# Designing a minibinder for a putative pre-16S rRNA nuclease

A methionine on a loop marks one end of this binding site, which continues across a helical surface flanked by charged residues. The target is a putative pre-16S rRNA nuclease from Gammaproteobacteria, and the binder is a 93-residue protein that meets it mainly through helices 3 and 4. All structures and binding effects here are computed, not measured.

Target sequence: MPVTPDDPDTPHITASNNKKNAALAFDYGEQRIGVAVANRTAGSARALKTLPNRDPAALDRNLRELIEEWEPDTIVIGIPYNMDGSDSGMTARAIEFAARLGEIHGLPIDQVDERLTSSEARMILGEQRRSGQRRKRVRREDIDSLAAQLIAESWLRLG

Starting binder: QPVRVRRDGVIYEYDSFEDYLMDEIRRRLESRGYRELMARVSPSVLERWLRKGARIIIVAYRTGLLSPDPEDISEALDLVVEWVAEALREDLQ

Co-folded model of the target and the binder:
Amino acid sequence: MPVTPDDPDTPHITASNNKKNAALAFDYGEQRIGVAVANRTAGSARALKTLPNRDPAALDRNLRELIEEWEPDTIVIGIPYNMDGSDSGMTARAIEFAARLGEIHGLPIDQVDERLTSSEARMILGEQRRSGQRRKRVRREDIDSLAAQLIAESWLRLG
Amino acid sequence: QPVRVRRDGVIYEYDSFEDYLMDEIRRRLESRGYRELMARVSPSVLERWLRKGARIIIVAYRTGLLSPDPEDISEALDLVVEWVAEALREDLQ
């Protein structure tokens, strides 16, 4: 791609990949918020943790600490549409959560339609890699962060 | 790609592992007494949550968090089933 912004045949445009290398991805829920991290340079997305969503002040503190630790350049939010395209009961809340987070921390927001999060089961099963964990079990606390990993993986594919 | 499962002497075939997991979650929701909860949401809402739950299992399996041991898979399914039930209740509120 040309790196010269003054090319007379190319308008000045905001590149979609500008400053979108490191993201925190969120699966918004009424009781808990799942978090994953994604990095385009590494080509990876990984479930990170689950945050309680019971106390707004505690949530704000937890989010600030998380953003300070990971220093993302992008916030990714999953939009929980129903399969017919209608809003779920959580759609407006997820959008409001992401908008506030981006405003407070000065970060851009990318939305992922959760209907489009996919891991083709056939391809995933055929290319499975173990991370070296033996006798690990999925725990309740893992579920929300794994949901966020789906969102993060979709963001990587779309960007 | 297709998955074959024997239940009570009957063989079921699914086009994909995701489809199998969606049906497993649905069947476990029914057997755990969530039939009325499932009936209160539209088919498109139910499908969303079944699919999301199935994909969570697939991600856990792909990343090595979930072993192929049938008992480990069954425990993960049970956790996801309760998570789906919680999500359906929240969606109705």
């Amino acid at each position: 791609m040309p790196v010269t912004p003054d090319d007379p045949d190319t308008p000045h445009i905001t590149a979609s990949n500008n400053k979108k290398n490191a993201a925190l991805a969120f699966d918004y829920g009424e009781q808990r918020i799942g978090v994953a991290v994604a990095n385009r340079t590494a080509g990876s997305a990984r479930a990170l943790k689950t945050l309680p969503n019971r106390d707004p002040a505690a949530l704000d503190r937890n989010l600030r600490e998380l953003i300070e630790e990971w220093e993302p350049d992008t916030i990714v939010i999953g939009i929980p549409y129903n399969m017919d395209g209608s809003d779920s009961g959580m759609t407006a809340r997820a959008i409001e959560f992401a908008a506030r987070l981006g405003e407070i921390h000065g970060l851009p927001i990318d939305q992922v339609d959760e209907r489009l999060t996919s891991s083709e089961a056939r391809m995933i099963l055929g290319e499975q890699r173990r991370s070296g964990q033996r006798r690990k079990r999925v725990r309740r606390e893992d579920i929300d962060s794994l949901a966020a990993q789906l969102i993060a993986e979709s963001w990587l594919r779309l960007g | 790609q297709p998955v074959r499962v024997r239940r009570d002497g009957v063989i079921y075939e699914y086009d994909s592992f995701e489809d199998y997991l969606m049906d497993e979650i649905r069947r476990r929701l029914e057997s755990r007494g969530y039939r009325e909860l499932m009936a209160r949401v539209s088919p498109s809402v139910l499908e969303r949550w079944l699919r999301k739950g199935a994909r969570i299992i697939i991600v856990a399996y792909r990343t090595g968090l979930l072993s192929p041991d049938p008992e480990d898979i069954s425990e993960a399914l049970d956790l996801v089933v309760e998570w789906v039930a919680e999500a359906l209740r929240e969606d109705l509120q």

Each candidate is compared with the parent, the best design so far. Replacements are always in the binder.

## 1. Is there any binding benefit from A60L, R62V, T63Q and P68R?

None: together they are a large predicted liability. L60 settles against target V138 and L146, and Q63 hydrogen-bonds to target Q149, while R68 finds no lasting partner. V62 makes a backbone hydrogen bond with target R130 but gives up the arginine's salt bridge to target E153 and its packing on I124. That may contribute, though no replacement is tested alone.

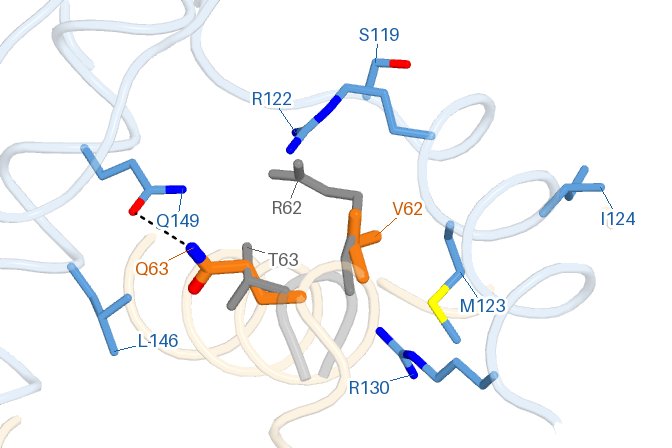
R62V and T63Q near target I124, R130 and Q149, with old side chains gray, new ones orange and target residues blue. Throughout, dashed lines are the polar contacts of just the one model drawn; only those that persist from model to model count as bonds in the text.

## 2. Would V45T disrupt binding to the target?

No, it enhances predicted binding. On helix 3, valine merely rests against target N82, whereas the similarly sized threonine hydrogen-bonds to it. A hydroxyl plausibly suits this polar amide better than a methyl group does. Binder E71 and D72 also gain salt bridges to target R135. This candidate becomes the parent.

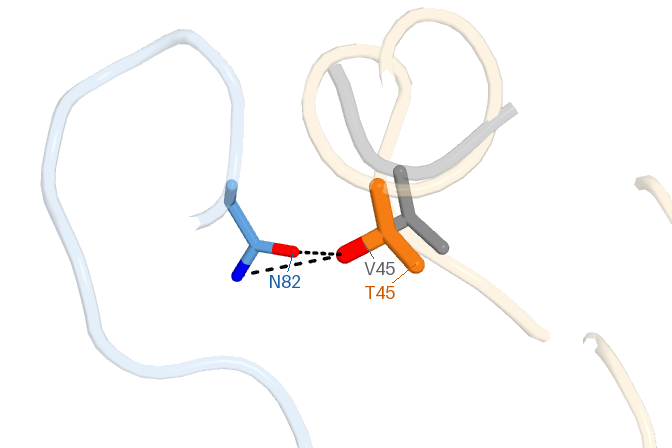
V45T beside target N82.

## 3. What do S44D, A60F, E75D and E90P do to binding?

They sharply impair it in the model, and the binder shifts position. D44 trades serine's hydrogen bonds to target M83 and D84 for a negative charge next to D84, a likely repulsion. P90 loses the hydrogen bond to the target E30 backbone and may strain helix 4. F60 contacts target V138 and L146, and D75 keeps the salt bridge to target R137.

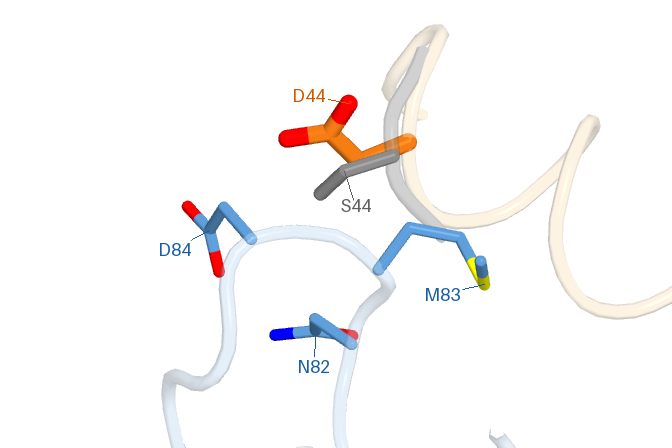
S44D beside target N82, M83 and D84.

## 4. Does binding benefit from T45H, R55K, A60G and L79S?

No, predicted binding is far worse, and the pose moves. H45 touches target N82 without threonine's hydrogen bond. S79 bonds to the target V138 backbone but gives up leucine's packing on V138 and R139. K55 preserves the hydrogen bonds to target T117, while G60 only grazes target L146 and could loosen helix 3. The blame cannot be divided.

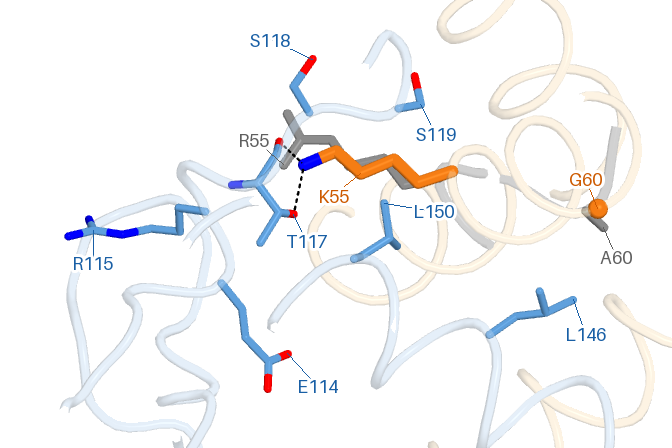
R55K and A60G with target T117, S119, L146 and L150.

## 5. Would R48Q, W49R, V59L and D91E disrupt binding?

No, binding is predicted to improve. L59 adds target L146 to valine's contacts with Q149 and L150. E91 keeps its bond to the target G89 backbone and now also hydrogen-bonds to S88. Both gains may reflect longer reach.

Q48 still lies against target M83 but loses the salt bridge to E114 and the backbone bond to P80. R49 brushes target P80, S88 and M90, where tryptophan had no steady contact. The credit belongs to the set, and all four replacements pass into the new parent.

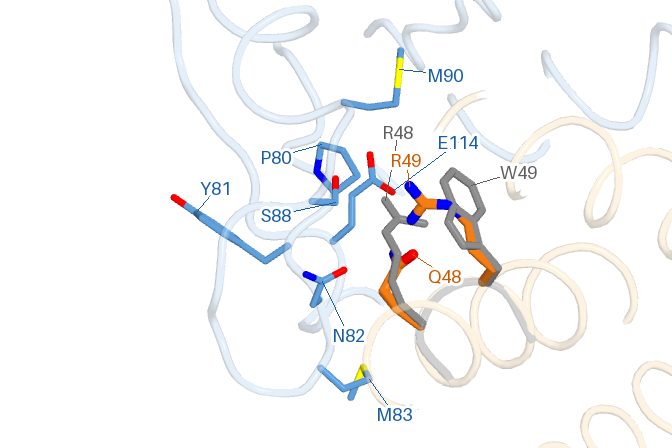
R48Q and W49R near target P80, M83, S88 and E114.

## 6. What do V10E, Q48R, I73E and W83Y do to binding?

They leave predicted binding about unchanged, so the parent stays. Binder positions 10 and 73 have no steady target contact before or after. R48 hydrogen-bonds to the backbone of target P80 and Y81, without an evident net gain. Y83 preserves tryptophan's packing on target R140 and I143 and moves its hydrogen bond from D144 to D27, suggesting that either polar aromatic can serve.

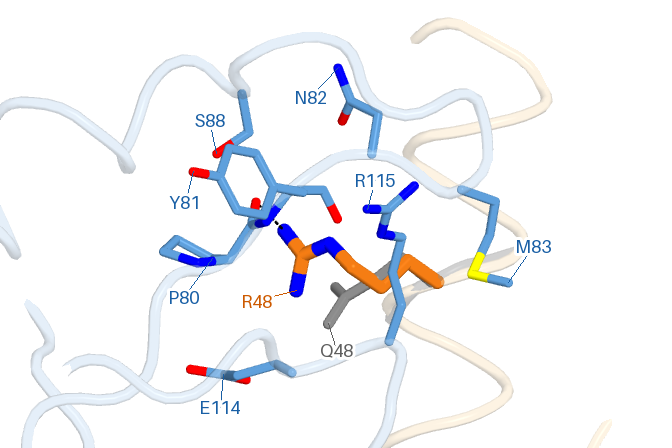
Q48R beside target P80, Y81, N82 and M83.

## 7. Is there any benefit from L59A, A60I, R62Q and D69L?

None: the set is a predicted liability. A59 is too short to keep leucine's fit against target L146, Q149 and L150. Neutral Q62 loses the salt bridge to target E153 and the contact with I124. I60 reaches target V138 and L146, apparently without making up the difference, and position 69 stays clear of the target.

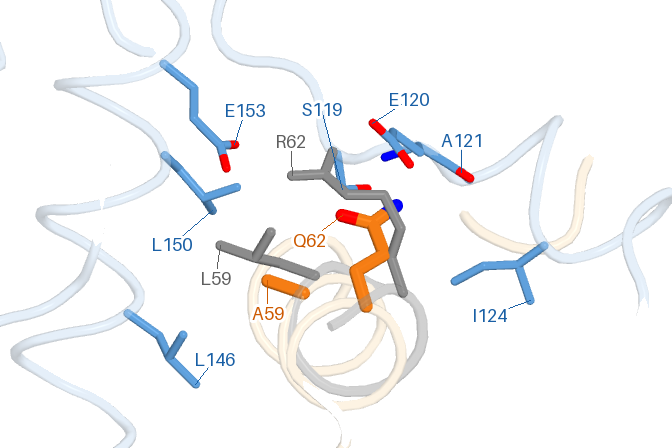
R62Q and L59A near target I124, L146, L150 and E153.

## 8. Would E47V disrupt binding?

No, modelled binding looks undisturbed. Glutamate and valine both lie against target M83, so this helix 3 contact seems to need no charge. The parent keeps E47.

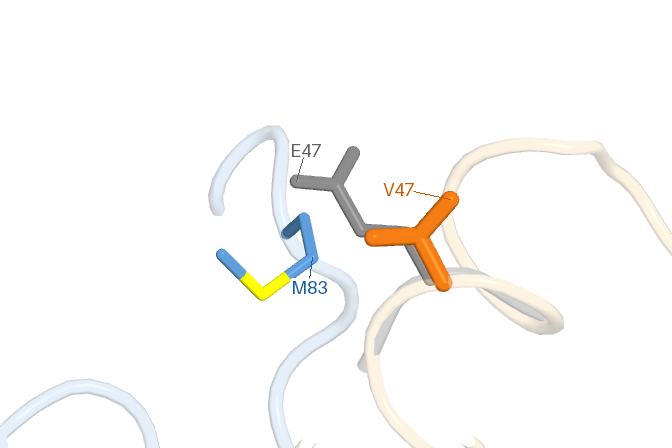
E47V beside target M83.

## 9. What does E90R do to binding?

It greatly impairs predicted binding. Arginine might look like a natural partner for target E30, but it hardly reaches that residue, whereas the parent's glutamate rests against E30 and hydrogen-bonds to its backbone. Neighboring binder E91 also loses its bond to target S88. These losses may loosen the end of helix 4, though they do not obviously explain so large a drop.

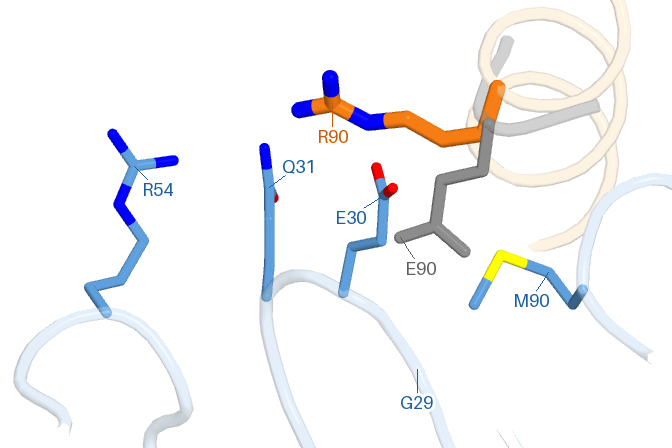
E90R near target G29, E30 and Q31.

## 10. Does binding benefit from R55M, I56W, L59Y and L79V?

No, this candidate is predicted to fare far worse, and it cannot be placed reliably on the target, so its contacts are unknown. In the parent, R55 hydrogen-bonds to target R115 and T117, which methionine's side chain could not do in the same way. Binder I56, L59 and L79 cover target V138, I143, L146 and L150, where larger rings might crowd and valine might fall short.

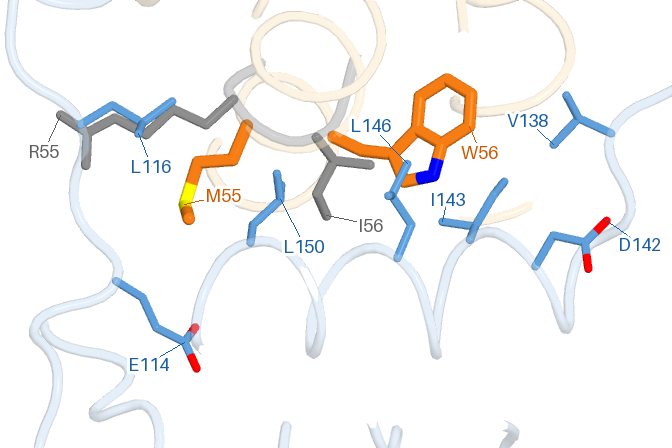
R55M and I56W with target L116, I143, L146 and L150.

## 11. Would S44Y disrupt binding?

Yes, predicted binding weakens. Tyrosine leans on target N82 and M83 but loses serine's hydrogen bonds to D84 and the M83 backbone. Binder T45, E47 and Q48 lose their contacts with this loop too. A small, neutral hydroxyl side chain probably lets the helix sit close to it.

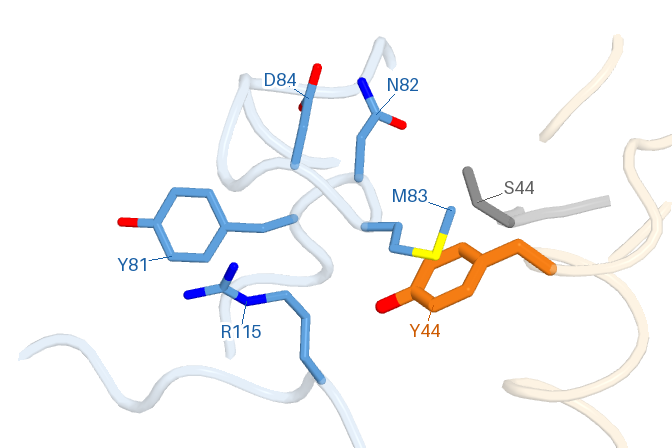
S44Y beside target N82, M83 and D84.

## 12. What do R55N, I56W, I58N and E90K do to binding?

They severely impair computed binding and shift the pose. N55 still bonds to the target T117 backbone but loses R115. N58 bonds to the target S119 backbone and loses isoleucine's contact with A121. W56 adds contact with target V138 and a bond to the I143 backbone, and K90 swaps the backbone bond to target E30 for a salt bridge. Meanwhile, binder Y61 and R62 leave target I124. New bonds apparently cannot offset the altered fit.

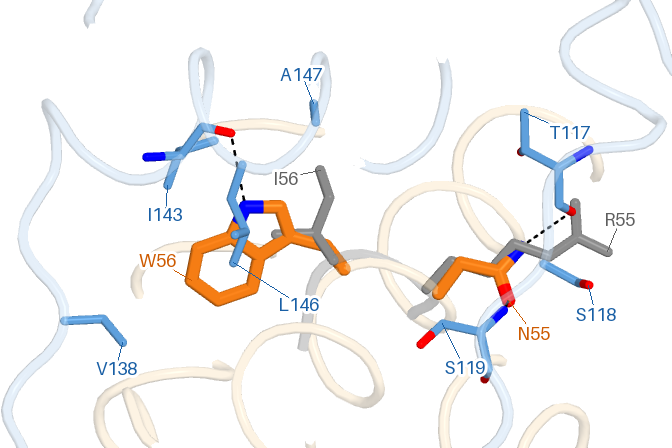
R55N and I56W with target T117, S119, I143 and L146.

## 13. Is there any benefit from E47Q?

No benefit and no harm are predicted. Glutamine rests on target M83 as glutamate and valine do, further evidence that the charge is dispensable. The parent is unchanged.

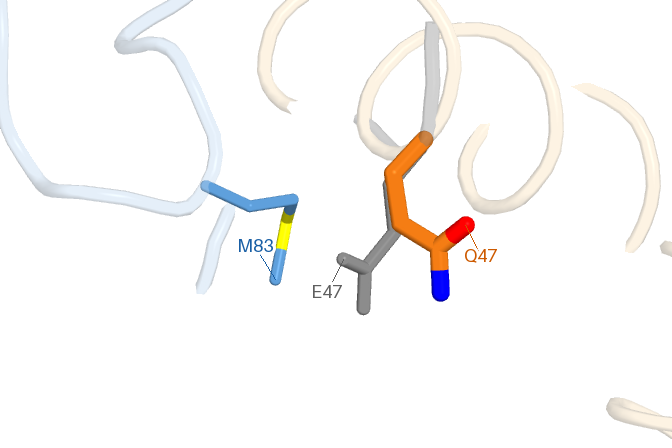
E47Q beside target M83.

## 14. Would Q48P disrupt binding?

No, predicted binding looks undisturbed. Proline keeps glutamine's contact with target M83 and adds N82. It often destabilizes helices, so the tolerance is notable, and it suggests that side-chain hydrogen bonds matter little here. Q48 stays in the parent.

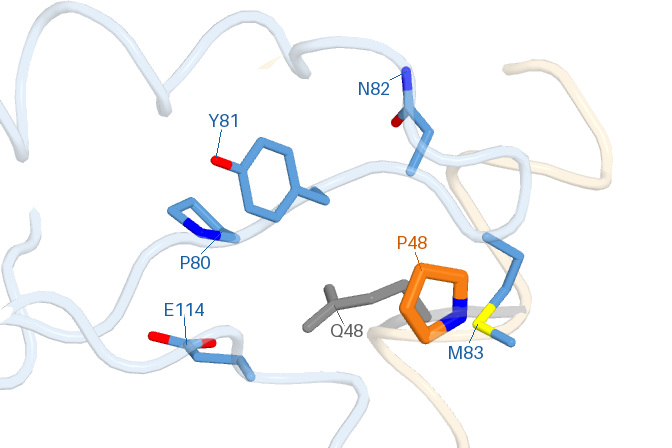
Q48P beside target N82 and M83.

## 15. What do F17L, I58T, L65Q and L79Y do to binding?

They leave modelled binding much as it was, and none is carried forward. L17 keeps contact with target L125 and adds M123, while T58 still meets target S119 and A121. Q65 only skims the target loop around K136 and V138, where leucine packed. Y79 loses target V138 but holds R139, R140 and I143, so its bulk may stand in for leucine's.

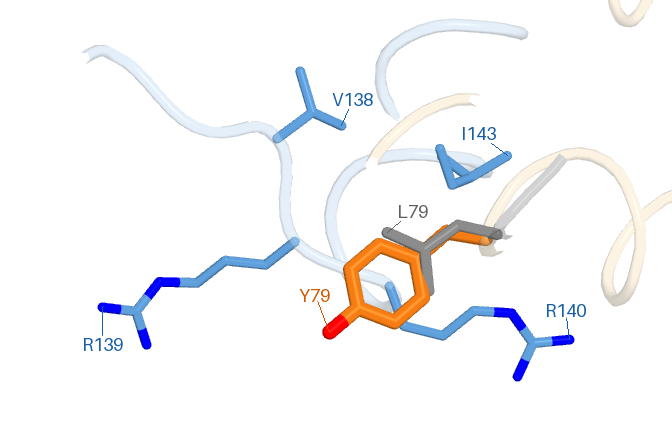
L79Y against target V138, R139, R140 and I143.

## 16. Does binding benefit from S44W, R55W, L79D and E91T?

No, they are a major predicted liability. W44 touches target M83 without serine's hydrogen bonds. W55 spreads over target L116, T117, A121 and L150 but loses arginine's bonds to R115 and T117. D79 puts a charge near the nonpolar target V138 and I143 while scarcely contacting them, and T91 lets go of target S88 and G89. Any of these could contribute.

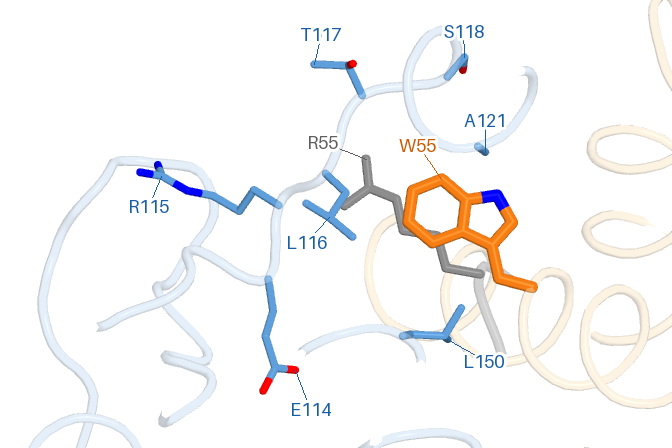
R55W near target R115, L116, T117 and L150.

## What this target wants

The best design is candidate 5, carrying V45T, R48Q, W49R, V59L and D91E. It is predicted to bind better than the starting design, with a confidently modelled interface.

Final binder: QPVRVRRDGVIYEYDSFEDYLMDEIRRRLESRGYRELMARVSPSTLEQRLRKGARIIILAYRTGLLSPDPEDISEALDLVVEWVAEALREELQ

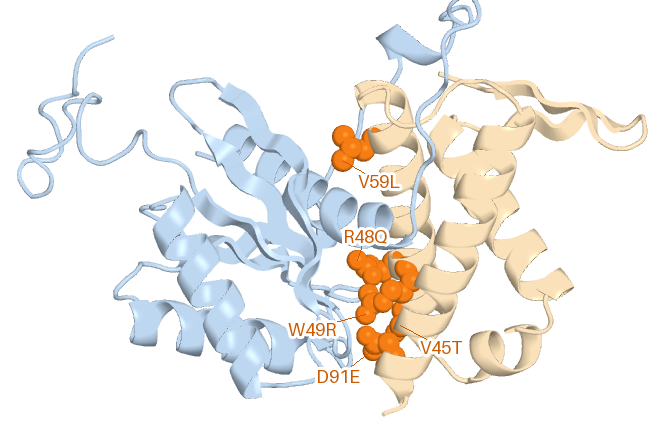
The final complex, with the target pale blue, the binder pale orange and side chains that differ from the start as orange spheres.

At the target's N82–D84 loop, the predictions favor small hydroxyl side chains, S44 and T45, while binder positions 47 and 48 accept varied chemistry against M83. At the end of helix 4, they favor E90 at the target E30 backbone. Single replacements support these preferences.

The remaining advice rests on contacts and grouped replacements. The models favor aliphatic I56 and L59 against target I143, L146 and L150, a sizable uncharged residue at binder position 79, and a polar aromatic at 83. Around these, binder R55 bonds to target T117 and E91 to S88, while R62 pairs with target E153, K52 with D27 and E114, and E86 with R32 and R140.

The predictions argue against tyrosine at binder position 44 and arginine at 90. Less certainly, they disfavor acid or tryptophan at 44, tryptophan at 56, small residues at 59 or 79, and replacing R55, A60 or R62. An added contact seldom seems to pay when it costs the bonds and close fit already in place.